How does a small helical protein hold a surface where aromatic rings, histidines and charges of both signs lie side by side? That is the problem posed by this site on a type II toxin-antitoxin HicA family toxin from Burkholderia cepacia. Our structures and binding outcomes are all computer predictions, with nothing measured.

The target: MKTKHARTLSAIYTKPTLGGIVFADIEALVVALGGSIHEGAGSRIAFELNGTRRYLHRPHPGKEAKRYQVEDVRDWFNEMGIKP

The starting binder, 86 residues long: GPEDDEDSPDADLRERYEAYRPVFERLISPEARRKYRIFLDVYRRYVGGRESAETKYRAVRRMQKLLNEIMRHNEEAREARRRAAA

This is the structural model for those sequences.
Amino acid sequence: MKTKHARTLSAIYTKPTLGGIVFADIEALVVALGGSIHEGAGSRIAFELNGTRRYLHRPHPGKEAKRYQVEDVRDWFNEMGIKP
Amino acid sequence: GPEDDEDSPDADLRERYEAYRPVFERLISPEARRKYRIFLDVYRRYVGGRESAETKYRAVRRMQKLLNEIMRHNEEAREARRRAAA
Repeated sequence: MKTKHARTLSAIYTKPTLGGIVFADIEALVVALGGSIHEGAGSRIAFELNGTRRYLHRPHPGKEAKRYQVEDVRDWFNEMGIKP
Repeated sequence: GPEDDEDSPDADLRERYEAYRPVFERLISPEARRKYRIFLDVYRRYVGGRESAETKYRAVRRMQKLLNEIMRHNEEAREARRRAAA
């Protein structure tokens, strides 16, 4: 796993939850882990990895993930055993 | 107004309600339908209300968790119907 993706994964697990993680970096991490990104109508997005899906929304107008989205991704990764 | 809504959890609440409504109106799983009713109750309780942004973002997170549970239950039911039809 490249250094950039390892930093994103570590940031997702940082407590208290960070507010500055760029959402696209989370998308890139999911792809780097072997997953895929599925776009739906509007801002709908689904991450798929290890046979599971997680439904989210791309943030707008900004590019940074909301803290609750980081927590949602952290929970999902934890369920799959993906840890820094 | 828009400036009042820039850090507005109401936009996040409405987004989840609106974006998934076409899917949630066609749920075939009784468990998914039950969770959808809870999802709607959370939405209705907090959208446009006077609660703090922190409280409303906690409600968004709850709606987000319910959304994923609803989708999971419904996909399981759709898969079961496909197997029974084969």

The binder's first and third helices face the target's strands and a neighbouring helix. Each mutant is made from the running best and compared with it.

## Position 61

We begin with asparagine in place of the binder's Arg61, which in helix 3 rests against the target's Tyr68 and forms salt bridges with its Glu71 and Asp75. The mutant is predicted to underperform the running best. It docks differently, with Asn61 meeting the target's Arg54, Tyr55 and Asp72. A short, neutral amide presumably cannot replace those salt bridges.

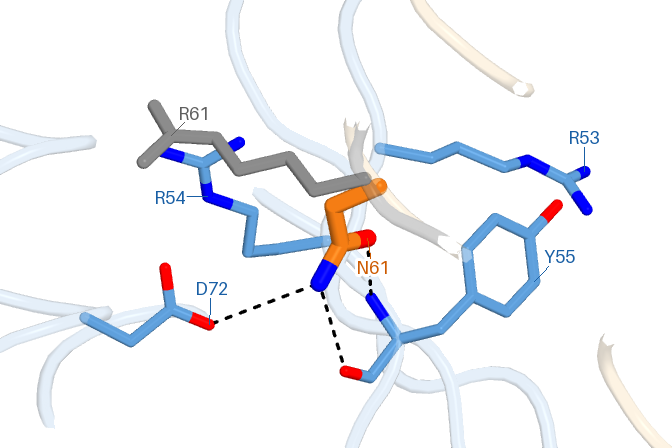
Asparagine (orange) in place of Arg61 (gray, old binder overlaid on the new pose), near the target's Arg54, Tyr55 and Asp72 (blue). The close-ups each come from a single predicted structure, whose polar contacts are dashed; the discussion ignores those that don't recur across predictions.

## Positions 61 and 68

Now put alanine in place of Arg61, and tyrosine in place of the binder's Asn68, which touches the target's Arg54 and hydrogen-bonds to its Tyr55 backbone. The pair probably leaves the binder holding far less tightly, the prediction says. No reliable docking emerges. Lost charge or added bulk could be responsible, and we cannot separate them.

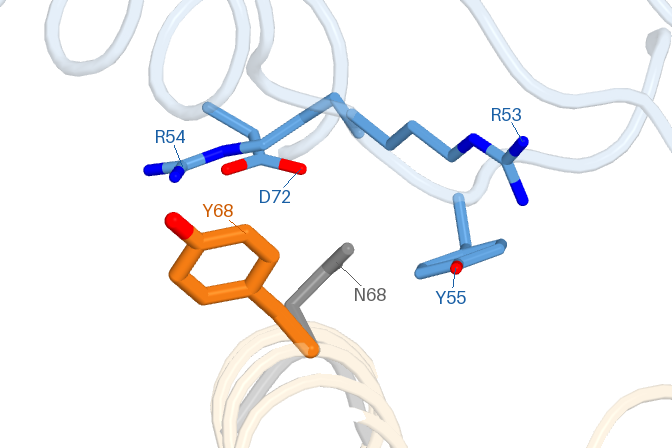
Tyrosine in place of the binder's Asn68, with the target's Arg54, Tyr55 and Asp72.

## Position 61 again

Consider lysine in place of the salt-bridging Arg61. This form is expected to grip the target about as tightly. Lys61 keeps the target's Tyr68 and Glu71 as partners, though not Asp75, suggesting that length and positive charge are what count. We keep arginine.

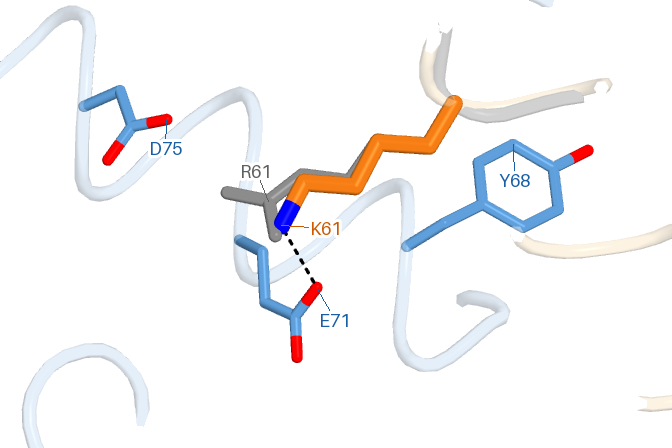
Lysine in place of Arg61, with the target's Tyr68, Glu71 and Asp75.

## Position 67

Next comes lysine in place of Leu67, a helix 3 residue lying against the target's Tyr55. The modelled interaction suffers badly, and no dependable pose is found. A plausible reason is the cost of bringing a charge into a hydrophobic contact.

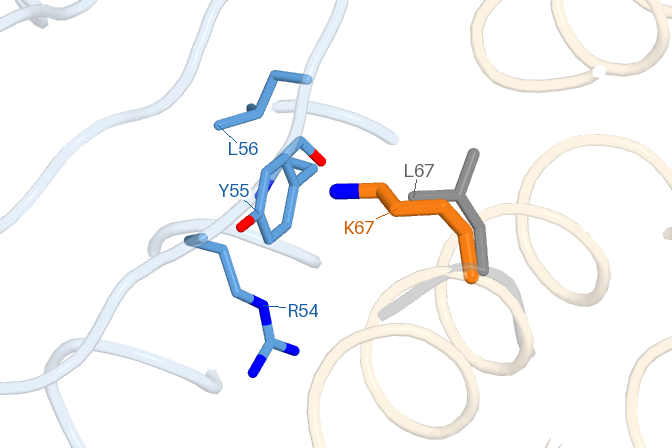
Lysine in place of Leu67, overlaid on the earlier pose, with the target's Arg54, Tyr55 and Leu56.

## Position 23

In helix 1, we put leucine in place of Val23, which only grazes the target's Arg44. The mutant shows improved predicted binding and becomes the running best. Leu23 makes no persistent target contact here, so the contacts offer no explanation. Leucine's greater preference for helices may contribute.

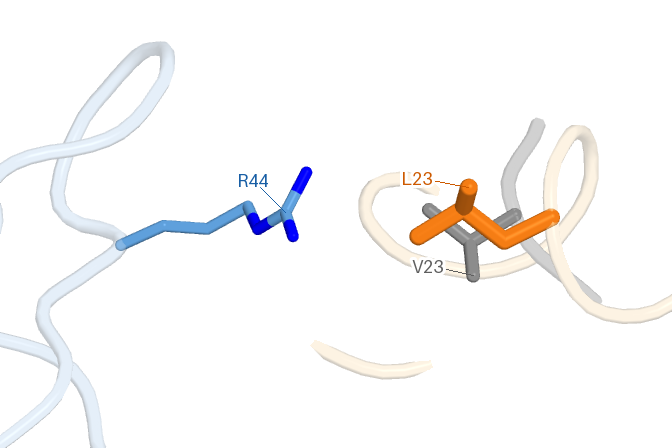
Leucine in place of Val23, with the target's Arg44.

## Position 71

Take tryptophan in place of the binder's Met71, another neighbour of the target's Tyr55. In the prediction, this mutant behaves as a severely compromised binder. Trp71 still meets Tyr55, and the binder's Tyr20 gains a hydrogen bond to the target's His57, so the contacts do not explain the drop. Perhaps a rigid ring fits less comfortably than flexible methionine.

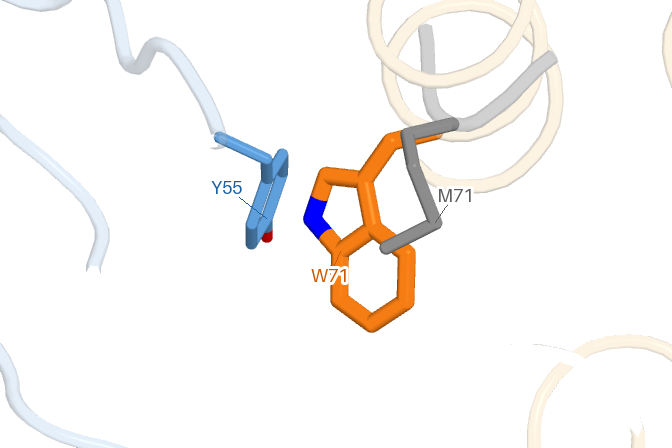
Tryptophan in place of Met71, with the target's Tyr55.

## Position 15

We try arginine in place of Glu15, which from helix 1 hydrogen-bonds to the target's Ser43 and His60 and touches His57. The binder is computed to underperform the running best. Arg15 holds only His60, bonding to its backbone, and the binder's Asp12 loses its salt bridge to the target's Lys66. A positive charge may be unwelcome so near that lysine.

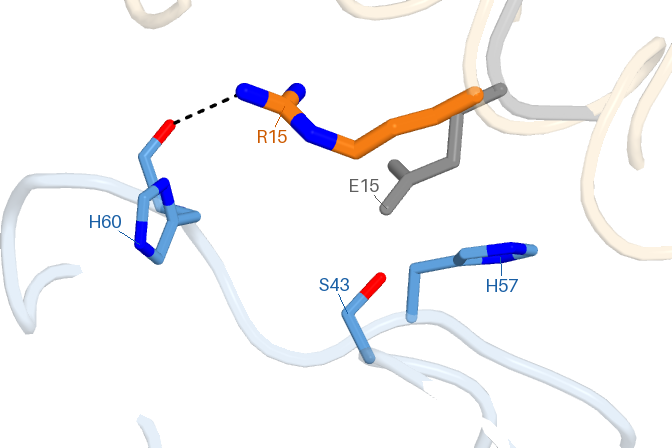
Arginine in place of Glu15, with the target's Ser43, His57 and His60.

## Positions 15 and 68

Here glutamine goes in place of that same Glu15, and glutamate in place of Asn68, the binder's link to the target's Tyr55 backbone. Together they probably leave predicted binding much weaker. No trustworthy pose appears. Glutamate cannot donate a hydrogen bond as asparagine does, which might matter, but this mutant cannot apportion the blame.

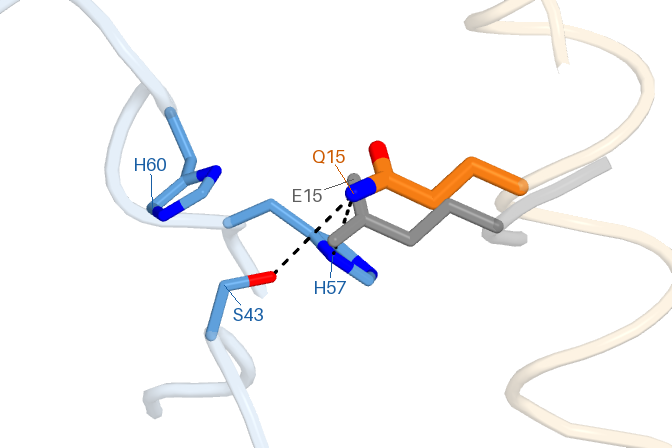
Glutamine in place of Glu15, with the target's Ser43, His57 and His60.

## Positions 12 and 68

Now glutamine goes in place of both Asn68 and Asp12, the helix 1 residue that pairs with the target's Lys66 and hydrogen-bonds to its Tyr68. This form is predicted to grip less tightly. Gln68 keeps the backbone bond and adds one to the target's Asp72. Gln12, however, merely leans on Tyr68, and the binder's Glu15 loses its hydrogen bonds. The missing salt bridge is a suspect, though neither replacement is tested alone.

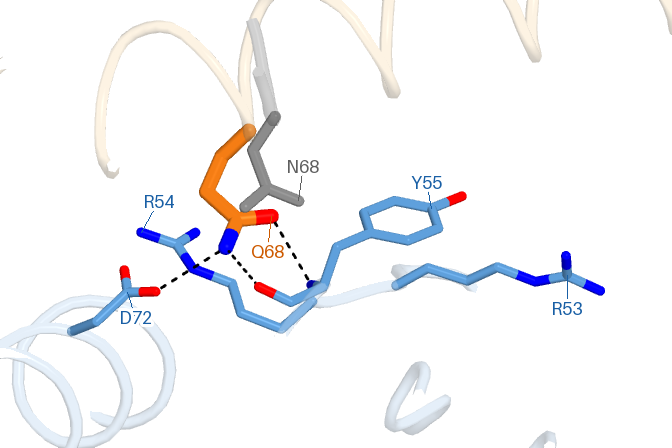
Glutamine in place of Asn68, with the target's Arg54, Tyr55 and Asp72.

## Positions 20 and 74

We put tryptophan in place of Tyr20, which lies against the target's Arg44 and His57, and glutamate in place of Asn74, which has no lasting target contact. The computed interaction benefits, and both replacements go forward. Trp20 spans the target's Arg44 and Tyr55 and hydrogen-bonds to His57, while Glu74 stays clear. The indole's broad face and NH donor offer a likely explanation, but the credit belongs to the pair.

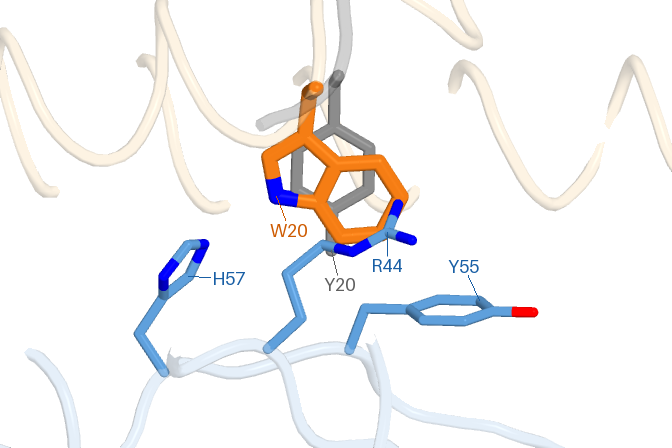
Tryptophan in place of Tyr20, with the target's Arg44, Tyr55 and His57.

## Position 16

Next is isoleucine in place of Arg16, which touches the target's His57 and hydrogen-bonds to its Tyr68. The mutant shows greatly improved predicted binding and becomes the running best. Ile16 itself only brushes those residues, but the binder's Glu6 and Ala19 gain backbone hydrogen bonds to the target's Lys66 and Arg44, respectively, as some other bonds lapse. Removing a long, charged side chain may let helix 1 settle better.

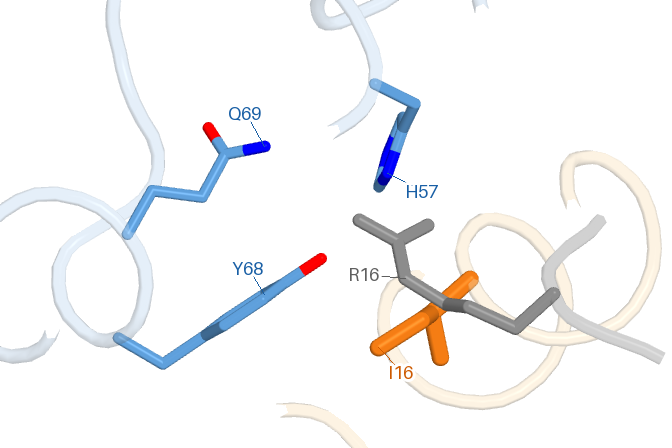
Isoleucine in place of Arg16, with the target's His57, Tyr68 and Gln69.

## Position 15 again

This time glutamine alone goes in place of Glu15, which now hydrogen-bonds to the target's His57. The mutant is expected to behave like the running best, so Glu15 stays. Gln15 only skims the target's His57, His60 and Lys66, implying that the acid is dispensable here. That casts suspicion on Glu68 in the earlier pair, although the background has since changed.

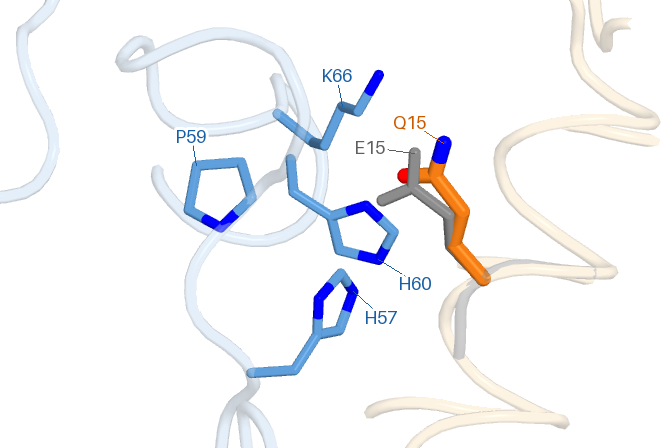
Glutamine in place of Glu15, with the target's His57, His60 and Lys66.

## Position 3

Consider aspartate in place of Glu3, a loop residue with no sustained target contact. The binder is predicted to perform like the running best, and we keep Glu3. Asp3 also stays clear, as we might expect of a peripheral acid, although the binder's Tyr57 picks up contacts with the target's Arg67, Tyr68 and Glu71.

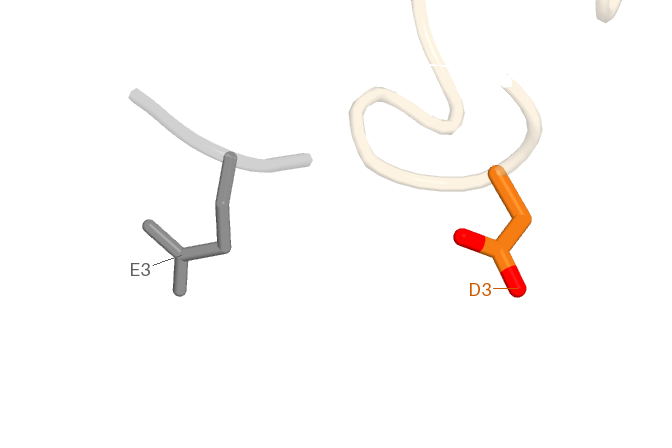
Aspartate in place of Glu3, with the old binder overlaid on the new pose and no target residue close enough to draw.

## Positions 75 and 78

In helix 3, aspartate goes in place of Glu75, which grazes the target's Arg53 and Tyr55, and leucine in place of Arg78, which makes no steady contact. Predicted binding is probably just as tight, and neither is kept. The binder's new Asp75 hydrogen-bonds to Tyr55, while Leu78 remains uninvolved. Gains and losses elsewhere may cancel.

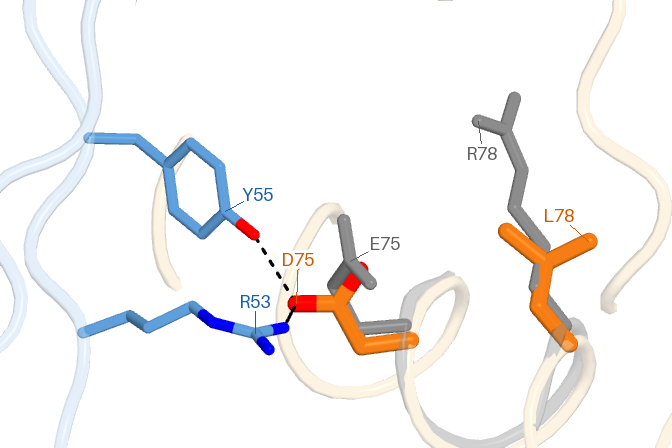
Aspartate in place of Glu75 and leucine in place of Arg78, with the target's Arg53 and Tyr55.

## Positions 19 and 64

We put valine in place of Ala19, which meets the target's Arg44 and His57, and leucine in place of Gln64, which bonds to the target's Tyr55 backbone and touches its Tyr68 and Asp72. This form is modelled to grip about as tightly and is not adopted. Val19 adds packing against Arg44, Leu64 gives up the backbone bond, and the binder's Arg61 loses its salt bridge. Hydrophobic gains may offset polar losses.

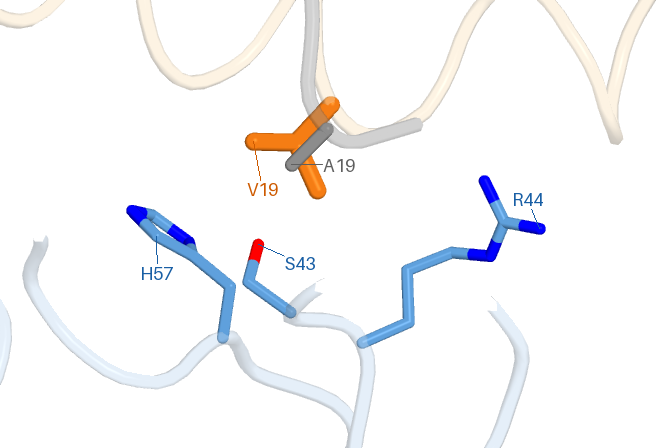
Valine in place of Ala19, with the target's Ser43, Arg44 and His57.

## Positions 6 and 16

Tryptophan now goes in place of both Glu6, a loop residue meeting the target's Pro61 and Lys66, and Ile16, which brushes its His57 and Tyr68. The predicted interaction suffers heavily. Trp6 loses hold of the target, Trp16 presses on His57, and the binder's Gln64 and Asn68 each lose a hydrogen bond. Bulk at 16 may displace the helices, but the loop replacement could also be responsible.

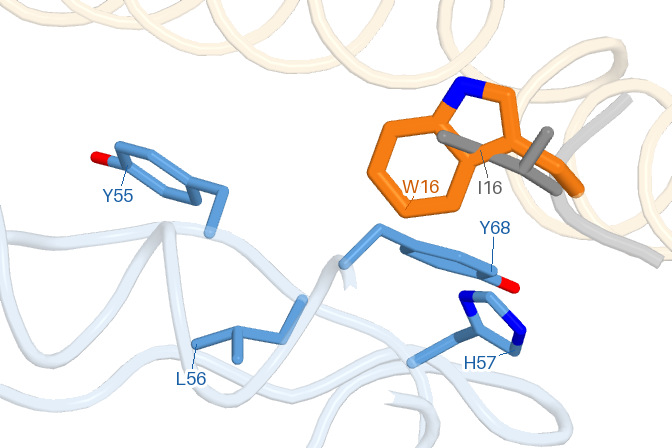
Tryptophan in place of Ile16, with the target's Tyr55, His57 and Tyr68.

## What the target asks for

The best design carries Ile16, Trp20, Leu23 and Glu74, and is predicted to bind far better than the start.

Its sequence: GPEDDEDSPDADLREIYEAWRPLFERLISPEARRKYRIFLDVYRRYVGGRESAETKYRAVRRMQKLLNEIMRHEEEAREARRRAAA

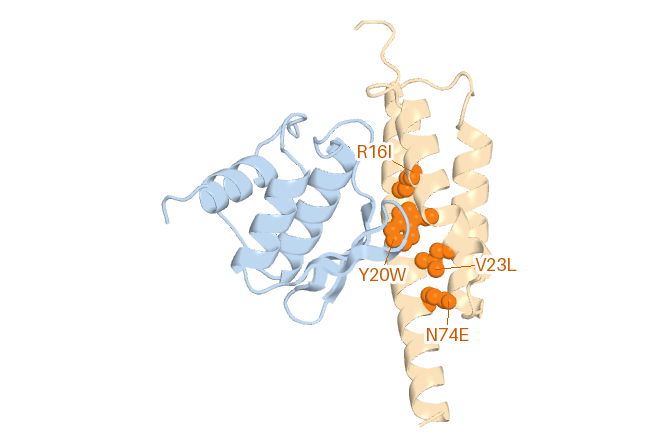
The final complex, with the target pale blue, the binder pale orange and the changed side chains as orange spheres.

The predictions favor surrounding the target's Tyr55 with hydrophobic side chains, here the binder's Trp20, Leu67 and Met71, with Leu23 against the neighbouring Arg44. They favor compact, nonpolar isoleucine at binder position 16, the replacement that brings the largest gain.

Around that core, they favor a long positive side chain at 61 for the target's Glu71 and, less certainly, an acid at 12 for its Lys66. The binder's Val60 rests on the target's Tyr68, and Gln64 and Asn68 bond to the Tyr55 backbone. Asn68 is worth keeping, since every pair that replaces it fares worse.

The predictions argue against lysine at 67, arginine at 15, asparagine at 61, tryptophan at 71, and tryptophans at 6 and 16 together. Binder positions 3, 75 and 78 appear tolerant of the replacements tried.